# Recognition of a Helical Protein Surface by a Three-Helix Minibinder: A Case Study

The target was the diversity-generating retroelement protein Avd from *Candidatus* Saccharibacteria bacterium; the sequence shown may be one domain of it.

Target sequence: MATTSSAKTASDELLIHTKMVDFLAWLFPILNTFPKNQRMVMCQQISNSALDCLRLIVSARNARSPSKRSSLLFELNVELEVLRKLLSVAHTIGFLNAKRTENGMKQLLELGKMCGGWIKRYDQA

Starting minibinder, 67 residues: MKSEDEEVEEYFRELKERVKYSKKAREIIESLYELYKSTKSERTKNSVYRLFKSILILVKKNGFKLR

Modelled complex:
């Protein structure tokens, strides 16, 4: 398995980016099913947090220094946790059913594992 | 009849106009379009297409704003 090369590191960065986009493409149609005028704040908080995760991934890929990249990746970890908590609230108030909540949590945990792997690879320099 | 490429470009232009005063939102939208153009994965192209469409629906609703 070619998991230890420099090409693999670049592939991992692309993989987390595309995995995040896949998550967003799954999430955003569901947000369109939330009550239109009832809890607009929740829909906006979820969408803003999710798009911030994508921004952090892009920023980390383009970071000018290892220190800046590590800072952005730790921020991504925090934001992924915030997003999981927001999905939990959406489930509690009935906007998100149990199956969708479980799928979202699984995808966010997977993204978190990818983020952790990204951090560890650069810490070994 | 528009192709998927033409629809994505149209969505991109409309999204750019709607987010032109937000640097964060503009950077996100431009990053997604660059991924659409550069990827060889049809699954990824479809994900960006569906995402653009869904974002446009959200921003056209009353009171919803990308930040």
């Amino acid at each position: 398995m070619a998991t230890t090369s420099s090409a693999k590191t670049a592939s991992d960065e692309l993989l987390i980016h595309t995995k995040m986009v896949d998550f967003l493409a799954w999430l955003f149609p569901i947000l369109n099913t939330f009550p239109k005028n009832q809890r607009m704040v929740m829909c906006q908080q979820i969408s803003n947090s999710a798009l911030d995760c994508l921004r952090l991934i892009v920023s980390a890929r383009n970071a000018r220094s290892p220190s800046k990249r590590s800072s952005l990746l730790f921020e991504l970890n925090v934001e992924l946790e915030v997003l999981r908590k927001l999905l939990s609230v959406a489930h509690t108030i009935g906007f998100l059913n149990a199956k969708r909540t479980e799928n979202g949590m699984k995808q966010l945990l997977e993204l978190g594992k990818m983020c952790g792997g990204w951090i560890k690879r650069y810490d070994q320099a | 009849m528009k192709s998927e490429d033409e629809e994505v470009e149209e969505y991109f232009r409309e999204l750019k106009e709607r987010v032109k005063y937000s640097k964060k939102a503009r950077e996100i939208i431009e990053s997604l379009y660059e991924l659409y153009k550069s990827t060889k994965s049809e699954r990824t192209k479809n994900s960006v297409y569906r995402l653009f469409k869904s974002i446009l629906i959200l921003v056209k609703k009353n009171g919803f704003k990308l930040r």

The site lay on target helices. Much of it was hydrophobic, with Val21, Leu24, Phe28, Leu31, Leu51, Leu54 and Val58 among its residues, and polar or charged groups such as Asp22, Asn32, Gln44 and Arg55 were set among them. The binder met this surface with its second and third helices and its C-terminal loop. On the second helix, Ile28, Leu32 and Leu35 lay against the target. On the third, Arg43 formed a salt bridge with target Asp22, and Leu51, Ile55 and Leu58 reached target Phe28.

Structures and binding effects alike came from computation; nothing here was measured. Each trial was compared with the reference, the best design so far by prediction, which at first was the starting design.

## 1. Ile57 to Val with Leu58 to Ile

The thing to know about this pair of substitutions is that it was predicted to weaken the interaction with the target greatly. The reference was kept. Both positions lay on the third helix, where Ile57 packed against target Asn32 and Leu58 against Phe28 and Asn32. The model gave no reliable placement for the variant, so its new contacts could not be read. Both changes kept a hydrophobic side chain, and the old contacts alone do not explain so large a loss.

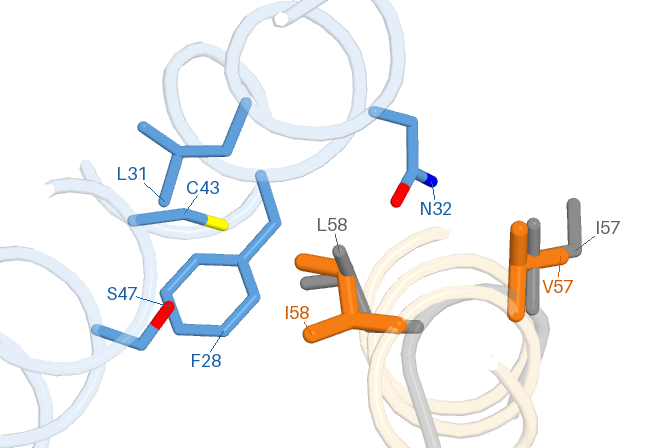
Close-up of Leu58 to Ile and Ile57 to Val, with the old side chains gray, the new ones orange, and target residues Phe28, Leu31, Asn32, Cys43 and Ser47 blue. Each close-up shows one of several predicted models, with close polar atoms joined by dashes; the text counts only contacts that most of the models share.

## 2. Val48 to Arg, Arg50 to Lys and Leu66 to Asn

Predicted effect of the three substitutions together: strongly unfavorable for binding. The reference did not change. In it, the Arg50 side chain hydrogen-bonded to the backbone of target Ala25 and also packed on that residue, while Val48 and Leu66 made only marginal contact with Val21 and Leu51. The variant's position on the target was too uncertain to interpret. Two hydrophobic side chains had become polar or charged, which may have contributed, but the trial could not separate the three changes.

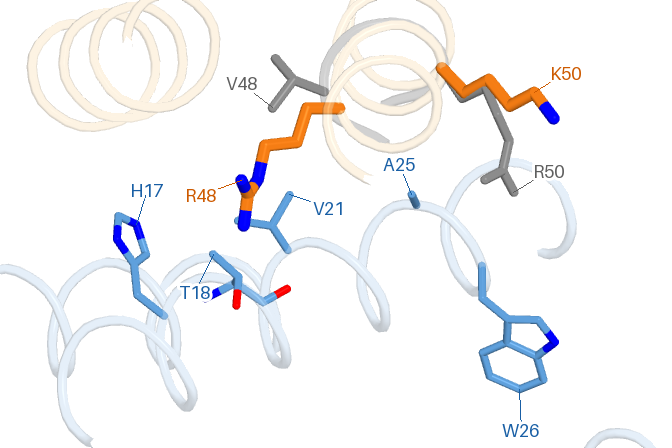
Val48 to Arg and Arg50 to Lys, laid onto the earlier design's pose, near target His17, Thr18, Val21, Ala25 and Trp26.

## 3. Leu51 to Asn with Leu58 to Phe

This double substitution was predicted to compromise affinity for the target severely, and the reference stood. Leu51 had packed against target Leu24, Ala25 and Phe28, and Leu58 against Phe28 and Asn32. No dependable complex was predicted for the variant. Asparagine is polar and would be expected to suit the hydrophobic surroundings of position 51 poorly, whereas phenylalanine stays hydrophobic but is bulkier than leucine. Either change could have been responsible.

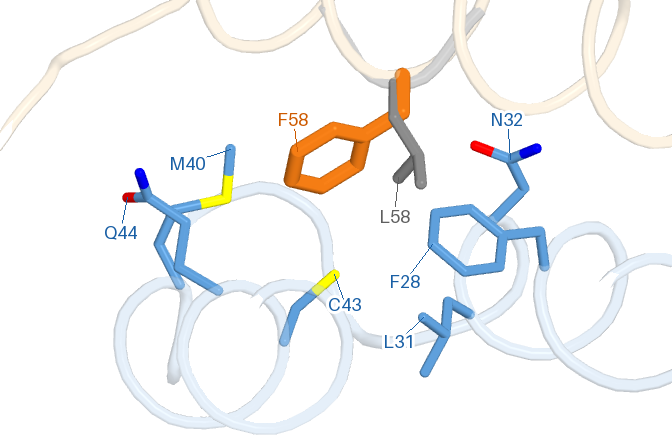
Leu58 to Phe, laid onto the earlier design's pose, near target Phe28, Leu31, Asn32, Met40, Cys43 and Gln44.

## 4. Arg43 to Glu, Ile55 to Met and Ile57 to Asp

The thing to know about this combination is that it was predicted to weaken the interaction with the target, though less drastically than the trials before it. The reference was retained. Arg43 had held a salt bridge with target Asp22; Glu43 made no lasting contact. Met55 kept the packing on Phe28 and added Leu51, while Asp57 kept only a slight touch on Asn32. Replacing a positive charge with a negative one opposite Asp22 is a likely cause, although the trial did not isolate it.

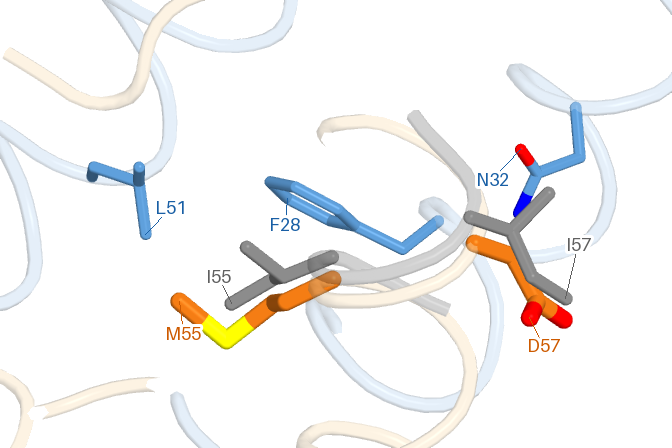
Ile55 to Met and Ile57 to Asp near target Phe28, Asn32 and Leu51.

## 5. Leu58 to His

Predicted effect of this single substitution: strongly unfavorable for binding. The reference remained in place. Leu58 had packed against target Phe28 and Asn32, and with histidine there the model could no longer place the binder with confidence. Because nothing else was altered, the predicted loss belongs to this position. Histidine is more polar than leucine, which probably suited the contact with Phe28 less well.

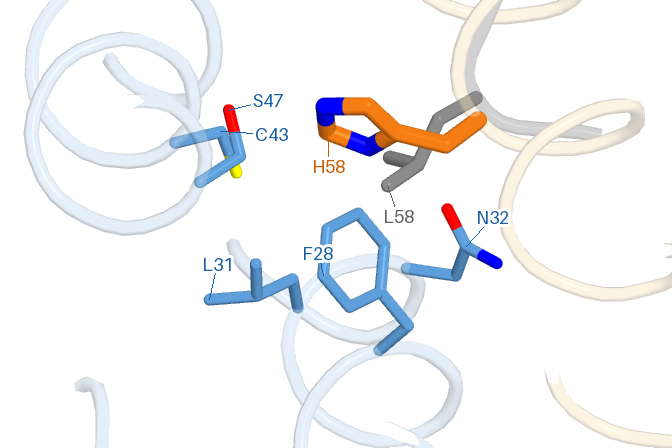
Leu58 to His near target Phe28, Leu31, Asn32, Cys43 and Ser47.

## 6. Arg50 to Ile

This substitution was predicted to boost affinity for the target, and the variant became the new reference. Arg50 had hydrogen-bonded through its side chain to the backbone of target Ala25 while packing on the same residue. Ile50 gave up the hydrogen bond but packed on both Ala25 and Pro29. Nearby, binder Ile28 exchanged its contact with target Leu51 for one with Leu54, and binder Leu51 lost its contact with Ala25. An uncharged, hydrophobic side chain probably matched Ala25 and Pro29 better.

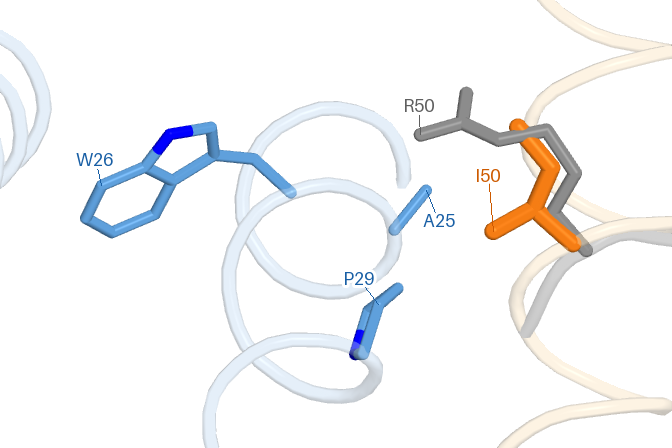
Arg50 to Ile near target Ala25, Trp26 and Pro29.

## 7. Ile55 to Met, Asn62 to Val and Phe64 to Val

The thing to know about these three substitutions is that together they were predicted to strengthen the interaction with the target. All three were carried forward in the new reference. Met55 kept the contact with target Phe28 and added Leu51. Asn62 had made no lasting contact, whereas Val62 packed on Arg39, Met40 and Cys43. In the loop, Phe64 had lain against Met40, Gln44 and Ser47; the smaller Val64 touched Cys43 and Gln44. Binder Leu58 also gained Cys43, and the backbone of Arg67 gained a hydrogen bond to Asn48. The added hydrophobic contact at position 62 may have helped, but the credit is shared.

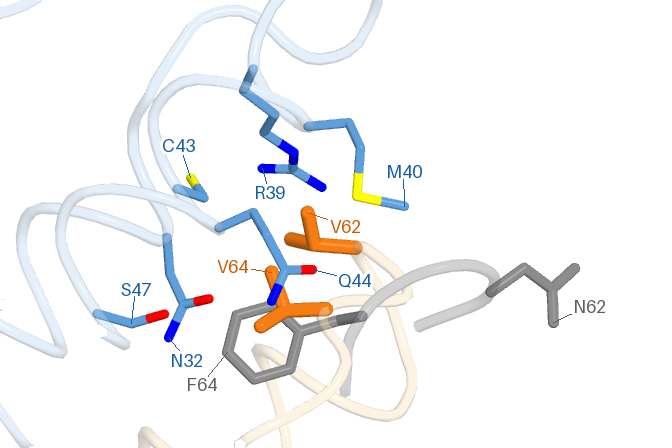
Phe64 to Val and Asn62 to Val near target Asn32, Arg39, Met40, Cys43, Gln44 and Ser47.

## 8. Lys24 to Arg, Ser47 to Arg and Leu66 to Pro

Predicted effect of this trio: strongly unfavorable for binding. The reference carried over unchanged. Arg24 still packed on target Arg55, with one positive charge facing another. Ser47 had hydrogen-bonded to Asp22 and packed on Val21; Arg47 packed on Ala25 instead. Pro66 lost the packing of Leu66 on Leu51 and only grazed Asn48. The lost hydrogen bond and the lost loop contact are both plausible contributors, and the trial did not rank them.

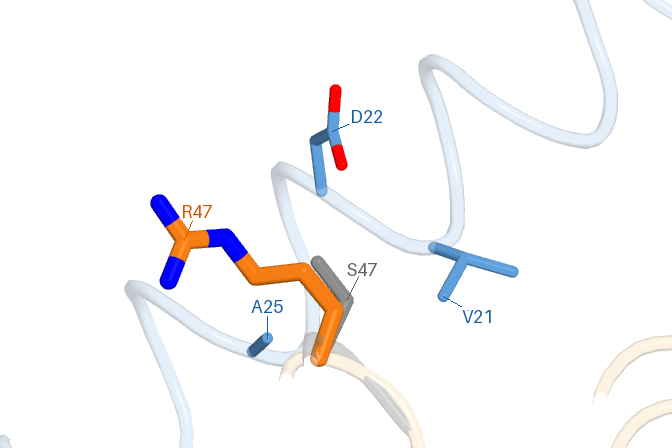
Ser47 to Arg near target Val21, Asp22 and Ala25.

## 9. Ile28 to Leu with Met55 to Glu

This pair was predicted to compromise affinity for the target severely, so the reference held. Ile28, on the second helix, had packed against target Leu54 and Arg55, and Met55, on the third, against Phe28 and Leu51. The variant yielded no pose worth interpreting. A negatively charged glutamate would be expected to fit poorly against Phe28 and Leu51, but the change at position 28 was made at the same time.

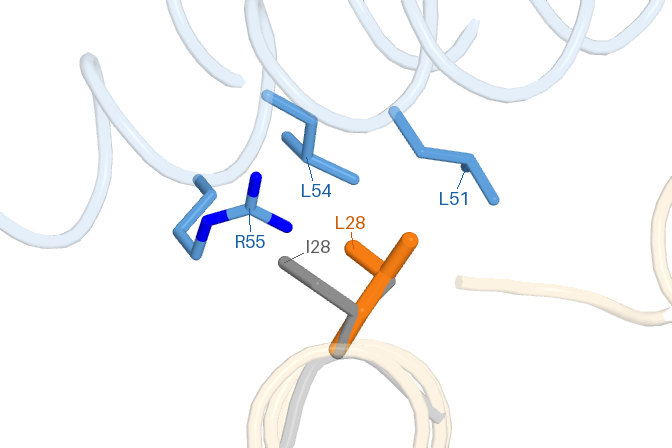
Ile28 to Leu, laid onto the earlier design's pose, near target Leu51, Leu54 and Arg55.

## 10. Ile28 to Leu

The thing to know about this substitution is that, even alone, it was predicted to weaken the interaction with the target greatly. The reference was unaltered. Ile28 had packed on target Leu54 and Arg55, and the model found no convincing arrangement with leucine in its place. The two side chains are isomers, alike in size and hydrophobicity, so the difference lies in shape. The contacts do not show why that mattered so much. The result does mean that Glu55 need not have caused the whole loss in the preceding trial.

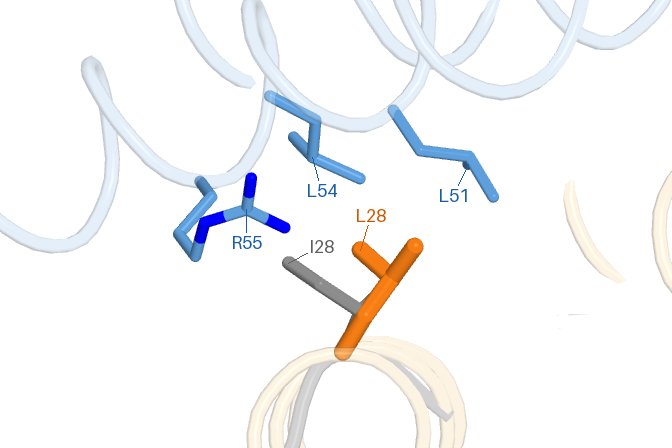
Ile28 to Leu as a single change, laid onto the earlier design's pose, with target Leu51, Leu54 and Arg55.

## 11. Val48 to Asn with Leu51 to Arg

Predicted effect of the two substitutions: strongly unfavorable for binding. The reference stayed as it was. Val48 made only slight contact with target Val21, while Leu51 packed on Leu24 and Phe28. The predicted complex was too uncertain to show what replaced them. A charged arginine probably fitted poorly beside Leu24 and Phe28, though Asn48 could not be excluded as a contributor.

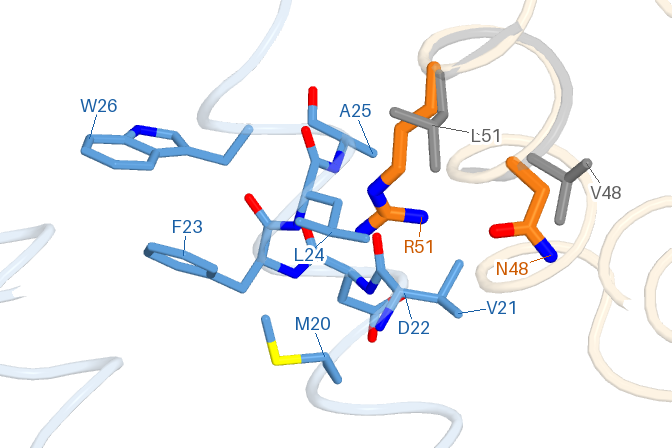
Leu51 to Arg and Val48 to Asn, laid onto the earlier design's pose, near target Met20, Val21, Asp22, Phe23, Leu24, Ala25 and Trp26.

## 12. Leu32 to Ala

This single substitution was predicted to compromise affinity for the target, and the reference was kept. Leu32 had packed on target Val21 and Leu54 from the second helix; Ala32 made no lasting contact with either. Elsewhere, binder Ile28 gained Leu51 and Thr44 gained Thr18, but the salt bridge from Arg43 to Asp22 disappeared. Alanine was probably too small to replace the hydrophobic contact that leucine had supplied.

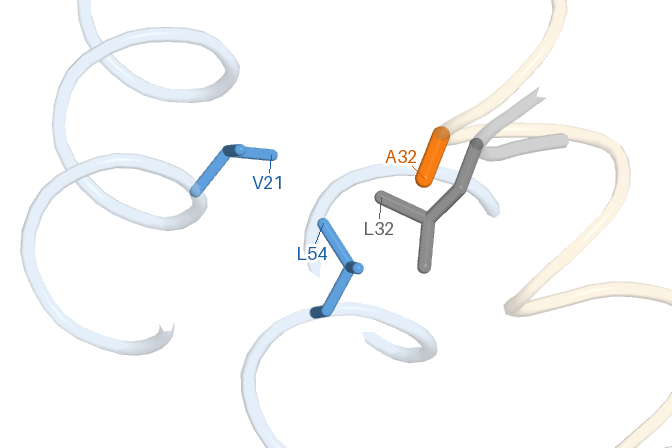
Leu32 to Ala near target Val21 and Leu54.

## 13. Thr44 to Ala with Leu51 to Lys

The thing to know about this pair is that it was predicted to weaken the interaction with the target greatly. The reference persisted. Thr44 had made only a glancing contact with target Thr18, and Leu51 had packed on Leu24 and Phe28. No trustworthy pose emerged for the variant. Placing lysine's charge against two hydrophobic residues is the likelier problem, although the two changes were not tested apart.

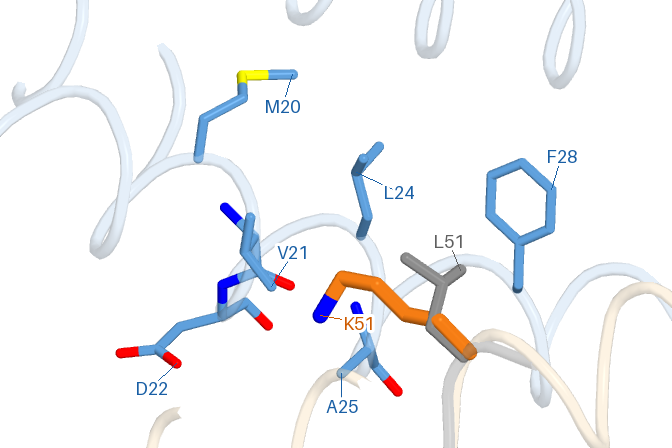
Leu51 to Lys, laid onto the earlier design's pose, near target Met20, Val21, Asp22, Leu24, Ala25 and Phe28.

## 14. Ser31 to Val with Ile57 to Asp

Predicted effect of this pair: favorable for binding. Both substitutions entered the new reference. Ser31 had made slight contact with target His17 and Val58, and Val31 packed on Val58. Asp57 exchanged the packing of Ile57 on Asn32 for a faint contact. In the loop, Leu66 lost its packing on Leu51, and the backbone hydrogen bond from Arg67 to Asn48 was also lost. The hydrophobic match between Val31 and Val58 may account for some of the gain, but neither change was tested alone.

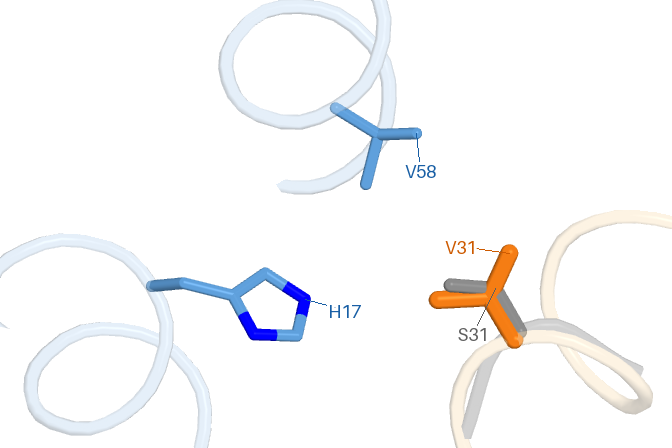
Ser31 to Val near target His17 and Val58.

## 15. Ser47 to Lys with Ser54 to Ala

This double substitution was predicted to spare affinity for the target, leaving it about the same. The reference was not replaced. Ser47 had hydrogen-bonded to target Asp22, whereas Lys47 packed on Ala25. Ala54 kept everything Ser54 had done: packing on Phe28 and Pro29, and a backbone hydrogen bond to Asn32. Binder Leu32 lost Val21 and Ile50 lost Pro29. The retained contacts at position 54 fit a neutral result, since that hydrogen bond did not depend on the serine side chain.

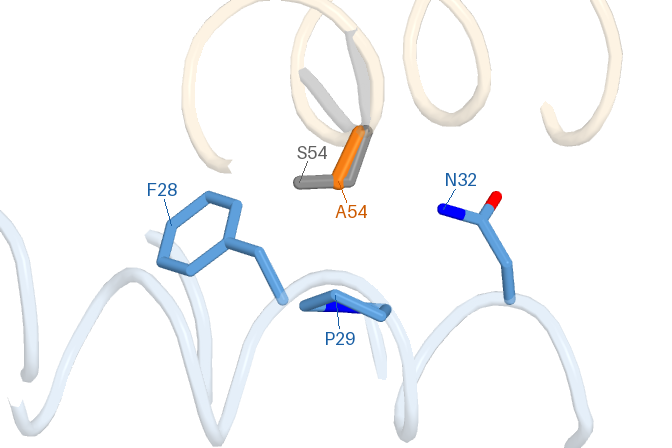
Ser54 to Ala near target Phe28, Pro29 and Asn32.

## 16. Leu32 to Tyr, Arg43 to His and Ser47 to Glu

The thing to know about this trio is that it was predicted to weaken the interaction with the target greatly. The reference endured. Leu32 had packed on target Val21 and Leu54, Arg43 had formed its salt bridge with Asp22, and Ser47 had hydrogen-bonded to the same aspartate. The variant could not be positioned reliably. Glu47 brought a negative charge toward Asp22 while the positive Arg43 was removed, so electrostatics offers a plausible reason, but Tyr32 may also have contributed.

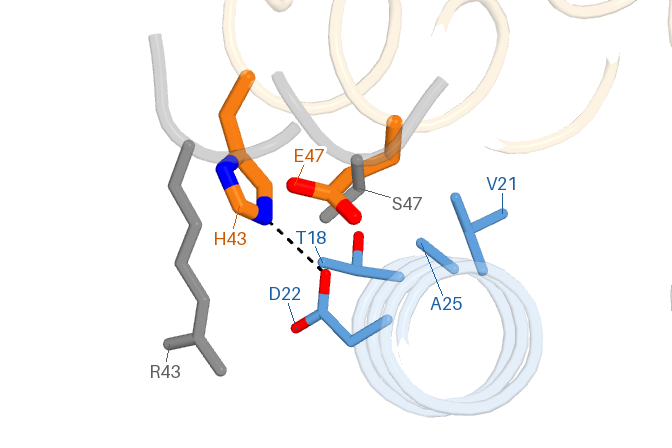
Ser47 to Glu and Arg43 to His near target Thr18, Val21, Asp22 and Ala25.

## 17. Leu35 to Val with Leu58 to Phe

Predicted effect of the two substitutions: strongly unfavorable for binding. The reference was left in place. Leu35 had packed on target His17 and Val21. Leu58 had packed on Phe28, Leu31, Asn32 and Cys43, with a backbone hydrogen bond to Asn32. The model lost confidence in how the variant would sit. Valine is smaller than leucine and phenylalanine larger, so a poorer fit at either position is possible.

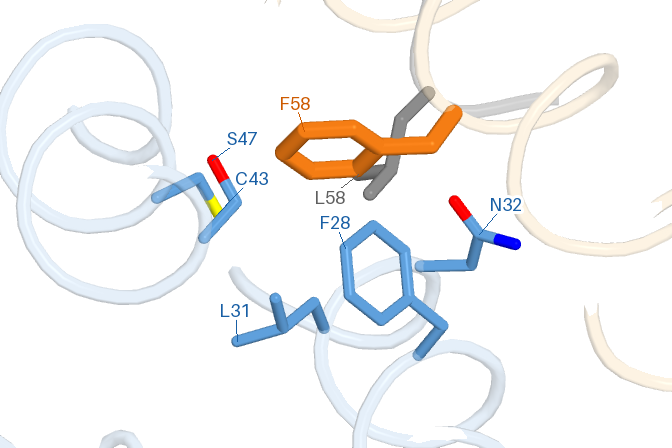
Leu58 to Phe near target Phe28, Leu31, Asn32, Cys43 and Ser47.

## 18. Ser54 to Ala with Lys60 to Arg

This pair was predicted to spare affinity for the target, with little change either way. The reference was not displaced. Ala54 again kept the packing on target Phe28 and Pro29 and the backbone hydrogen bond to Asn32. Neither Lys60 nor Arg60 made lasting contact with the target. The close approach of like charges between binder Lys24 and target Arg55 was no longer seen, with no clear predicted benefit. Unchanged contacts at position 54 and none at position 60 agree with a neutral outcome.

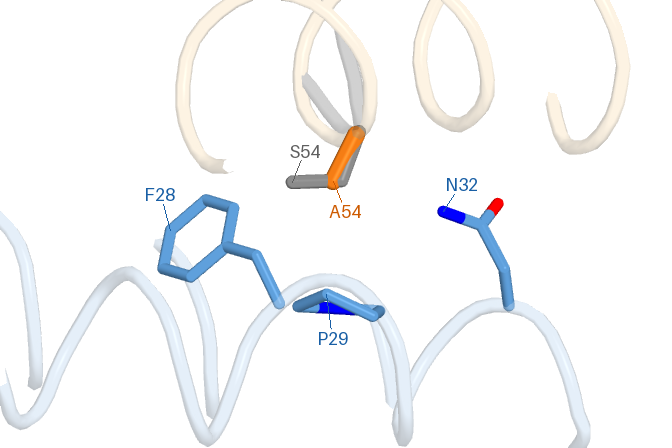
Ser54 to Ala, from the pair with Lys60 to Arg, near target Phe28, Pro29 and Asn32.

## The final design

The best design by prediction was the reference established in trial 14. It combined Ser31 to Val, Arg50 to Ile, Ile55 to Met, Ile57 to Asp, Asn62 to Val and Phe64 to Val, and its predicted binding was far better than that of the starting design.

Final minibinder: MKSEDEEVEEYFRELKERVKYSKKAREIIEVLYELYKSTKSERTKNSVYILFKSMLDLVKKVGVKLR

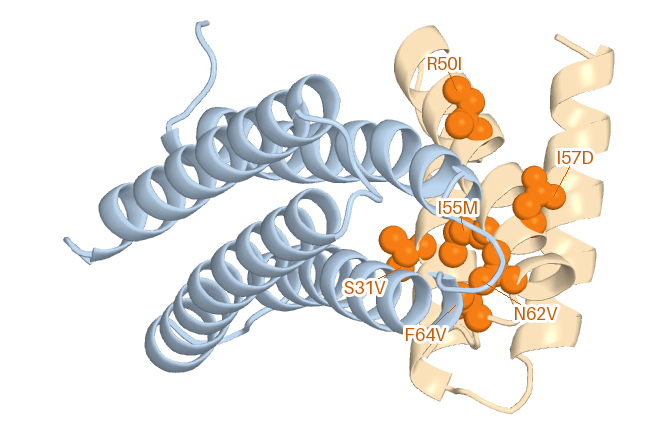
The whole final complex, with the target pale blue, the binder pale orange, and the side chains that differ from the starting design shown as orange spheres.

## What this target wants from a binder

The predictions favored a hydrophobic face spread over the binder's second and third helices. Position 58 was central. Leucine there met target Phe28 and Asn32, and later Leu31 and Cys43; histidine alone was strongly unfavorable, and isoleucine and phenylalanine failed in company with other changes. Position 28 favored isoleucine over leucine, for reasons the contacts did not reveal. Position 32 needed more than alanine to cover Val21 and Leu54.

Position 51 called for a hydrophobic side chain against Leu24 and Phe28. Asparagine, arginine and lysine all accompanied large predicted losses, though never as single changes. At position 50, isoleucine alone improved on arginine beside Ala25 and Pro29. Valine at 31 and 62 and methionine at 55 also appeared in favorable combinations, where their separate shares remain unknown.

Charge mattered most clearly around target Asp22. The predictions favored keeping Arg43 opposite it and avoiding glutamate at position 43 or 47, although those glutamates were tested only alongside other changes. Serine at 47 could give way to lysine without a clear predicted cost. Position 54 accepted serine or alanine, as its hydrogen bond to Asn32 came from the backbone. Aspartate at 57 was tolerated in a favorable pair, so this edge of the interface appeared less demanding. The broad counsel is to preserve the hydrophobic contacts, keep a positive charge facing Asp22, and treat even conservative changes at positions 28 and 58 with caution.